A binder for this site on the DUF2505 family protein from an Actinomycetes bacterium had to cover a largely nonpolar surface, spread over helices, strands and loops, while accommodating the serines and other polar residues around it. The starting design was an 88-residue minibinder with three helices.

Target sequence: MDFALSQEIHAPLWAVEQALGDVRYYQTFTSGSSSVQAPELLDVSTSEHILALRVRYAFAGQLSGAARMAVDAEKLTWVIETHLDLQTHRARLDVIPDHYDDLLRCEAEVVFTEHGEHTIELLEGSLNVSVPFFGGTIEQAIVEGLKEHVAMEAAALAGFCSST

Starting binder: SKLSLPMRTIVALMKEVNKNAKIVKKLDKAGDSEENKKKKKKLLKQIAKYVVAIVFIFAFSQSPHQIDVLFKFFDNGNEDEDELAKLL

The two are predicted to dock like this:
């Protein structure tokens, strides 16, 4: 399933891109209750003008007894790899499950542009879920939730930028 | 019910998880034949796919504690979507 969305971030472009490489930004996600543990910045590097990031996310909820028959909750983790070109303001994102990795493929591109003193994020990507009979419905459900997720991250970015 | 599309999808997947889990439990009682082992492995793989899908739908959700409420709700044998909507 292909998807596209746009989101305004209430911070200037330079501040947004600086925040994305700042370990303190990822620590802000622990301030809200969530079914996902605080993200772990595994790797950050800048080579010339490319910011490369690897951030691990983990499911933090409790599985039902039926779910635990088939899934180890400690294996419900995934990594988002980001390569952001700080000259073109274009990023490649890949979602990489640590386990159960034959189920989901997600790749995206982000373009950041300045709009006044704010940043516009344009997100385009492709999501494939390999579940018989439910794959398209699951893809649509994830993409629908993605709008709210991107809005929440934009607010978190803006809050971080204004407080630092 | 007035559940969102993400939540209606999760409910449908949880019903499939519970259905397949009941079949696995029956296979465990039926003995340890090679045929039963192969059926069980296939059903567990299906359950795993559904659970991972549920987790990813929640990963893009803003509703704290909703996944714990959901798993607990279905663990108690409840499937009433209107009652679930009140808890969420």
């Amino acid at each position: 399933m292909d998807f596209a969305l746009s989101q305004e971030i209430h911070a200037p472009l330079w501040a947004v891109e600086q925040a994305l490489g700042d370990v303190r930004y990822y620590q802000t996600f622990t301030s809200g209750s969530s079914s996902v543990q605080a993200p772990e910045l595994l790797d950050v590097s800048t080579s010339e003008h490319i910011l490369a990031l690897r951030v691990r996310y983990a499911f933090a909820g409790q599985l039902s007894g039926a779910a635990r028959m088939a899934v180890d909750a400690e294996k419900l983790t995934w990594v988002i790899e980001t390569h952001l070109d700080l000259q073109t303001h274009r990023a490649r994102l890949d979602v990489i499950p640590d386990h159960y990795d034959d189920l989901l493929r997600c790749e995206a591109e982000v373009v950041f542009t300045e709009h006044g003193e704010h940043t516009i994020e344009l997100l385009e990507g492709s999501l494939n879920v390999s579940v018989p009979f439910f794959g398209g419905t699951i893809e649509q459900a994830i993409v629908e939730g993605l709008k709210e997720h991107v809005a929440m991250e934009a607010a978190a970015l803006a809050g971080f930028c204004s407080s630092t | 019910s007035k559940l969102s599309l993400p939540m209606r999808t999760i409910v449908a997947l949880m019903k499939e998880v519970n259905k397949n889990a009941k079949i696995v439990k029956k296979l465990d009682k039926a003995g340890d034949s090679e045929e039963n082992k192969k059926k069980k492995k296939k059903l567990l793989k299906q359950i795993a796919k559904y659970v991972v899908a549920i987790v990813f739908i929640f990963a893009f959700s803003q509703s704290p504690h909703q996944i714990d409420v959901l798993f607990k709700f279905f663990d108690n044998g409840n499937e009433d979507e209107d009652e679930l909507a009140k808890l969420l």

All structures were computed, and the effect of each swap was judged from the predicted interface rather than measured. Each variant was built on and compared with the baseline, the best design up to that point. Swaps always refer to binder residues.

## Variant 1: F56L/H65N

F56, on binder helix 2, lay against target W78 and L104, while H65, on helix 3, grazed target S33. F56L/H65N was predicted to bind about as well as the starting design and was not kept. L56 held on to target L104 and traded W78 for V129, and N65 brushed target S33 and S34. An aliphatic side chain seemed an adequate substitute for the ring.

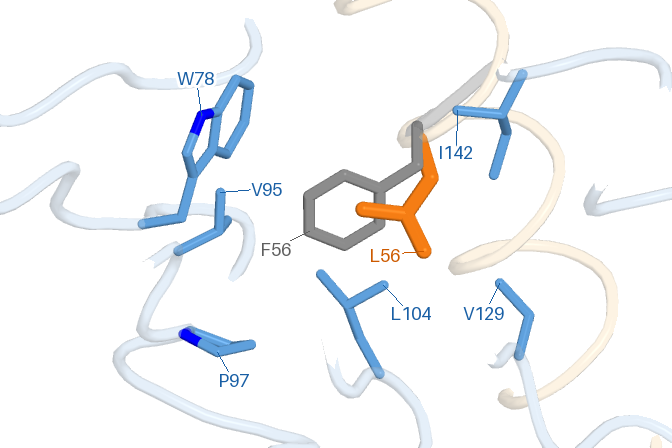
F56L near target W78, L104 and V129, with the old side chain gray, the new one orange and target residues blue. Throughout, dashed lines are the polar contacts of just the one model drawn; the discussion ignores those that don't recur across predictions.

## Variant 2: L5D/I47V

L5, on helix 1, rested on target Q140, and I47, on helix 2, on target A70. The calculation had no real preference between L5D/I47V and the baseline, which stayed in place. D5 only skimmed target E144, and the shorter V47 still reached A70, suggesting that neither original side chain was essential.

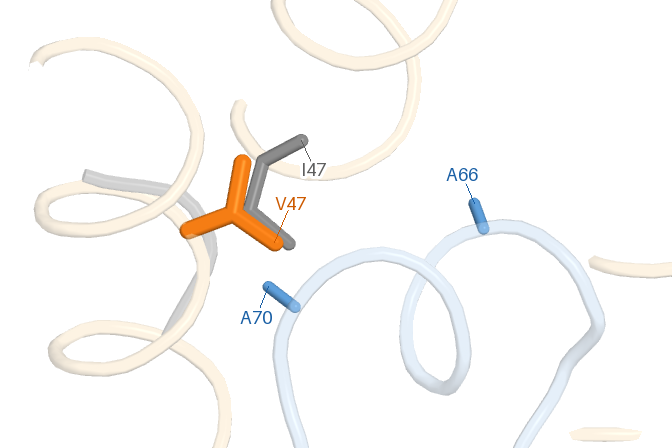
I47V beside target A66 and A70.

## Variant 3: V55I/F58D

Both positions lay on helix 2, where V55 contacted target F59 and F58 hardly reached target S35. V55I/F58D was predicted to bind better and became the baseline. I55 extended to target L76 and W78 as well as F59, and D58 formed a hydrogen bond with target S33. The extra carbon plausibly filled nonpolar space, while a carboxylate suited the serine-rich loop, but the shares of the two swaps could not be separated.

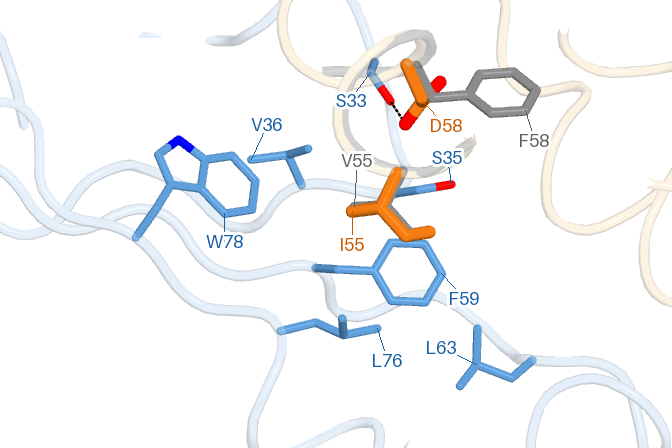
V55I/F58D among target S33, S35, F59, L76 and W78.

## Variant 4: D58F/I67L

D58 was hydrogen-bonded to target S33, and I67, on helix 3, made only glancing contact with target S35. The calculation disfavored D58F/I67L, so it was dropped. The restored F58 found no stable partner, although L67 settled against target F59. Losing the hydrogen bond was a likely cost, though the leucine may also have contributed.

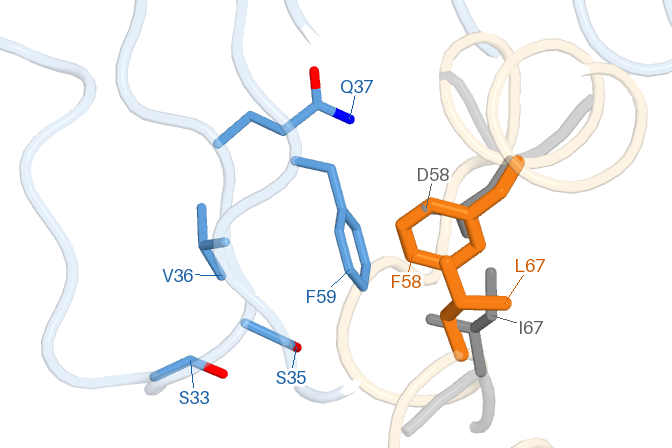
D58F/I67L with target S33, S35 and F59.

## Variant 5: L5V/Q62P

In the baseline, L5 touched target Q140, A141 and E144, and the binder's loop residue Q62 leaned on target E148. L5V/Q62P left predicted binding essentially unchanged and was not adopted. V5 gave up Q140, while P62 met target E148, H149 and M152. The proline's wider reach brought no evident net benefit.

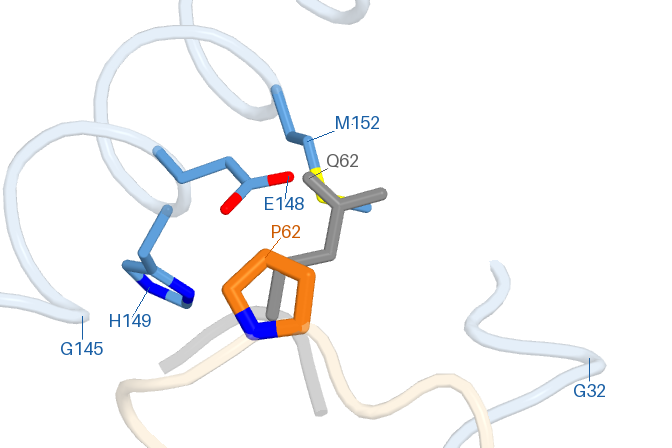
Q62P next to target E148, H149 and M152.

## Variant 6: A53L/D75L

A53, on helix 2, sat against target I138. D75, on helix 3, touched target S64 and hydrogen-bonded to the backbone of target G65. By the model, A53L/D75L was less likely to bind, and it was discarded.

L53 added target V129 and V131, and L75 stayed by S64 and G65 without the hydrogen bond. Meanwhile binder V17 and A21 lost target A66, and binder V24 lost target M69. Bulk at 53 may have shifted the helices, or the missing polar anchor may have loosened them.

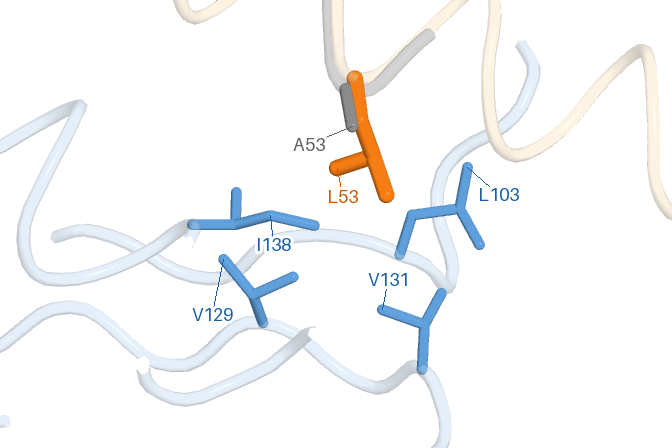
A53L facing target V129, V131 and I138.

## Variant 7: F60W/Q62S

F60, on helix 2, contacted target V95 and I142, and binder Q62 lay on target E148. F60W/Q62S was predicted to improve binding and was carried forward as the new baseline. W60 retained both contacts and also reached target L104, C106, L146 and H149, whereas S62 only grazed target E148 and M152. The larger indole probably filled a pocket between the target's strands and helix, although this pair alone could not establish which swap mattered.

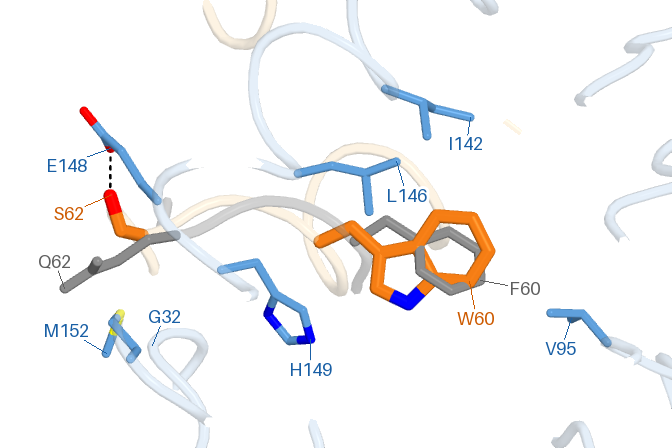
F60W/Q62S with target V95, I142, L146, E148, H149 and M152.

## Variant 8: L5F/I10M

L5 lay along target Q140, A141 and E144, while I10, also on helix 1, had no lasting target contact. L5F/I10M was neither more nor less likely to bind, by the model, so the baseline stood. F5 picked up target T137, and M10 remained out of contact. Extra bulk against this rather polar stretch apparently offered little.

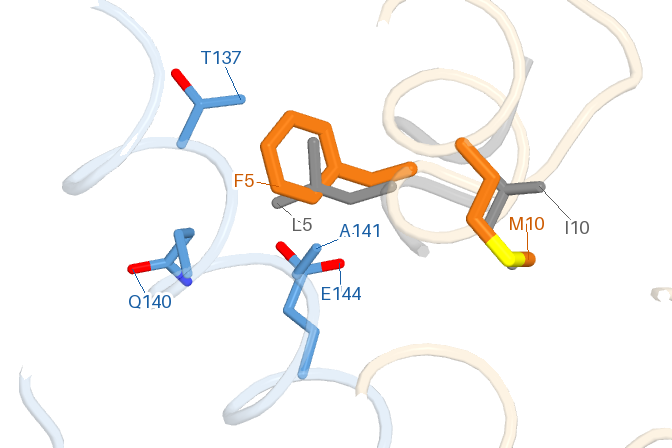
L5F/I10M with target T137, Q140, A141 and E144.

## Variant 9: A53S/D68Q

A53 touched target I138, and D68, on helix 3, hydrogen-bonded to target S35. Predicted binding stayed about level with A53S/D68Q, which was not retained. S53 still sat on I138. Q68 preserved the bond to S35, added one to the backbone of target Q62 and touched target G61. Serine was presumably small enough for position 53, and position 68 did not seem to need a charge.

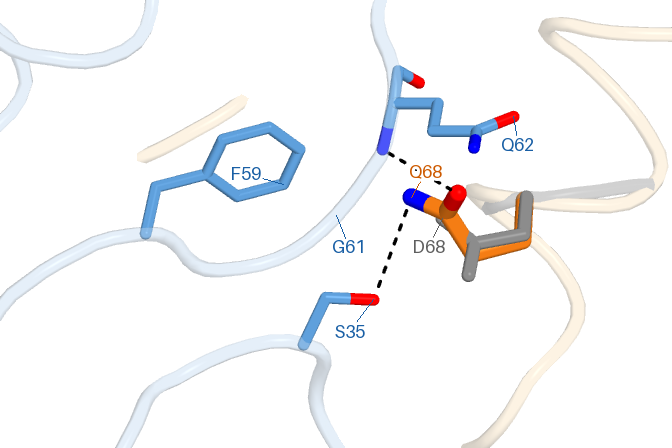
D68Q near target S35, G61 and Q62.

## Variant 10: L5F/W60F

L5 bordered target Q140, A141 and E144, and W60 occupied the pocket lined by target V95, L104, C106, I142, L146 and H149. L5F/W60F was predicted to bind worse and was set aside. F5 again added target T137. F60 packed only against I142, though its backbone hydrogen-bonded to that of L146. Since L5F had been tolerated in variant 8, the smaller ring at 60 was the likelier cause.

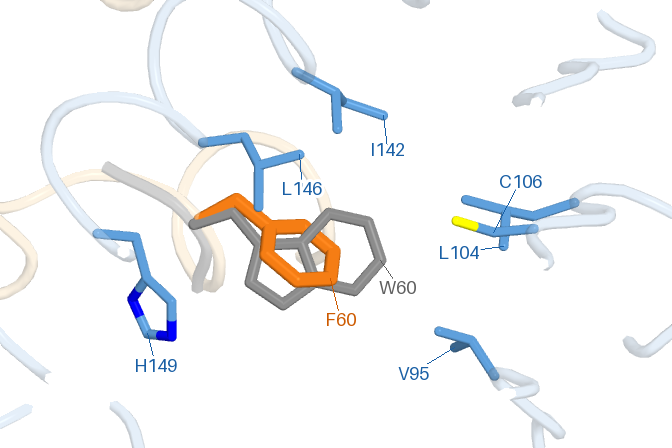
W60F amid target V95, L104, C106, I142, L146 and H149.

## Variant 11: M14Q/W60F

M14, on helix 1, had no consistent target partner, while W60 spanned its pocket. M14Q/W60F was predicted to impair binding, leaving the baseline as it was. Q14 gained a hydrogen bond to target S64, but F60 reached only target V95 and I142. As in variant 10, an underfilled pocket was a plausible explanation.

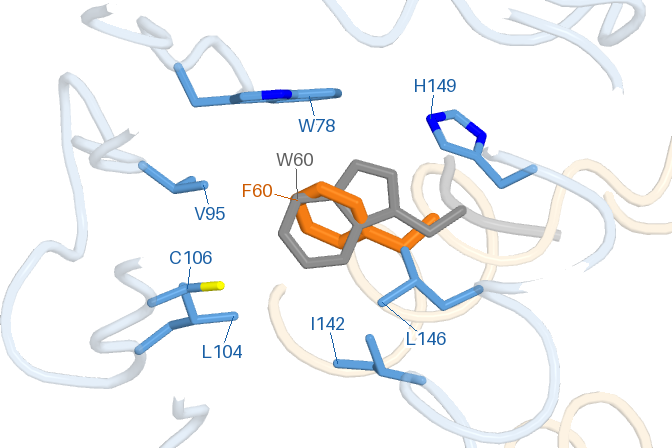
W60F with target W78, V95, L104, C106, I142, L146 and H149.

## Variant 12: P6E/A53L

P6, on helix 1, rested against target E144, and A53 against target I138. P6E/A53L was disfavored by the calculation and went no further. E6 touched E144 and hydrogen-bonded to the backbone of target G145, and L53 again reached target V129 and V131.

Nearby, binder Y50 lost target V131, binder I57 lost target A141, and W60 lost target C106. Together with variant 6, this suggested that leucine at 53 crowded the interface, although placing a glutamate beside target E144 may have hurt too.

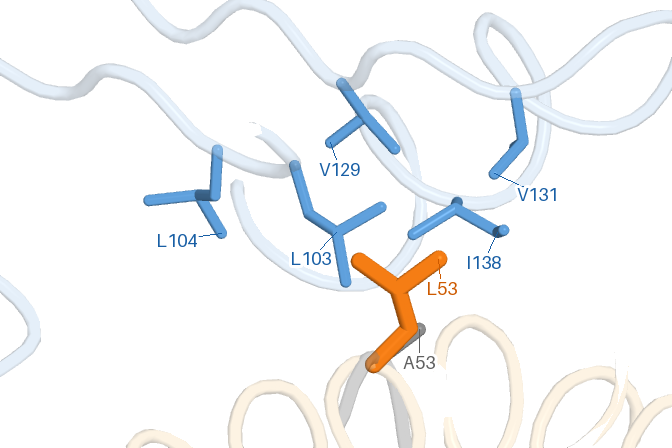
A53L among target L103, L104, V129, V131 and I138.

## Variant 13: P6V/W60M

P6 contacted target E144, and W60 bridged the target's strands and helix. The model rated P6V/W60M less likely to bind, and the baseline was kept. V6 maintained the E144 contact, but M60 touched only target I142 and L146. A flexible, nonpolar chain apparently could not replace the broad indole, though an effect of P6V was not excluded.

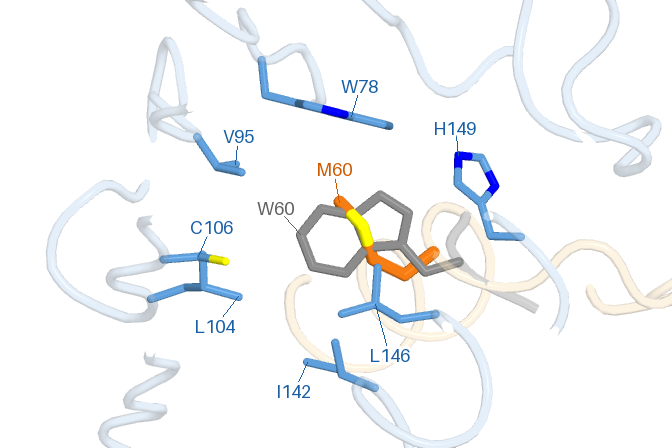
W60M with target V95, L104, C106, I142, L146 and H149.

## Variant 14: A48L/F71T

A48, on helix 2, sat on target A70, and F71, on helix 3, covered target L63 and S64. Worse binding was predicted for A48L/F71T, so neither swap was kept. L48 left A70 for target V71 and Y100. T71 kept the old contacts and hydrogen-bonded to the backbone of target Q62, while W60 lost target C106. The contacts did not clearly explain the result; crowding at 48 and reduced nonpolar cover at 71 were both possible.

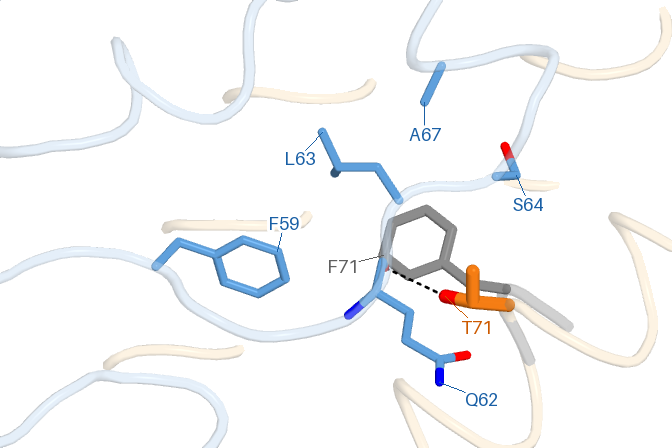
F71T beside target Q62, L63 and S64.

## Variant 15: V52A/I67Q

V52, on helix 2, nestled against target Y100 and L103, and I67 just brushed target S35. V52A/I67Q was predicted to impair binding and was not taken up. A52 lost Y100 and scarcely reached L103, while Q67 touched S35 and hydrogen-bonded to target S33. W60 also lost target L146, and F71 lost target L63. The new polar contact may not have offset the thinner nonpolar packing.

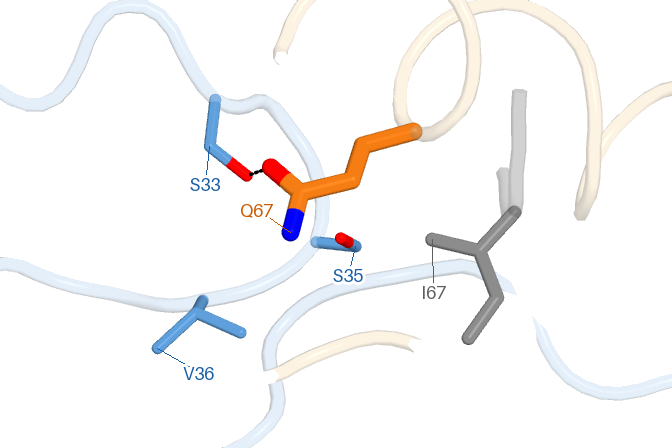
I67Q near target S33, S35 and V36, with the old binder laid onto the new pose.

## What the predictions favored

The best design was variant 7, carrying V55I/F58D/F60W/Q62S. It was predicted to bind better than the starting design, and its interface was modelled with confidence.

Final binder: SKLSLPMRTIVALMKEVNKNAKIVKKLDKAGDSEENKKKKKKLLKQIAKYVVAIIFIDAWSSSPHQIDVLFKFFDNGNEDEDELAKLL

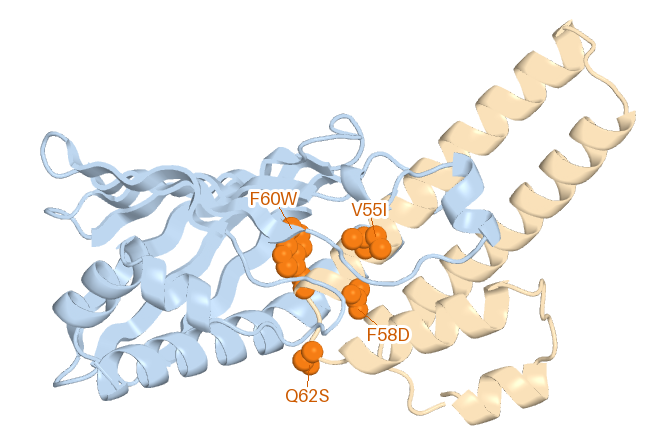
The whole final complex, with the target pale blue, the binder pale orange and side chains that differ from the start as orange spheres.

The predictions favored a nonpolar helix 2 at the center of the interface. The best-supported preference was tryptophan at binder position 60, between target V95, L104, C106, I142, L146 and H149. Binder I55 covered target F59, L76 and W78, V52 met target Y100 and L103, and position 56 accepted phenylalanine or leucine. Helix 1 added packing through T9 and L13 around target F134 and I138, and helix 3 through F71 on target L63.

Around this core, the favored design placed hydrogen-bonding side chains against target loops and backbone: binder D58 at target S33, D68 at S35 (where glutamine also served) and D75 at G65. Binder position 5 tolerated varied chemistry, and position 53 suited a small residue, alanine or serine.

The recurring things to avoid were a smaller side chain at 60 and leucine at 53. Shrinking 52 or 71, enlarging 48, and making 58 or 75 nonpolar also accompanied worse predicted binding, though each of those warnings rested on a single variant with paired swaps.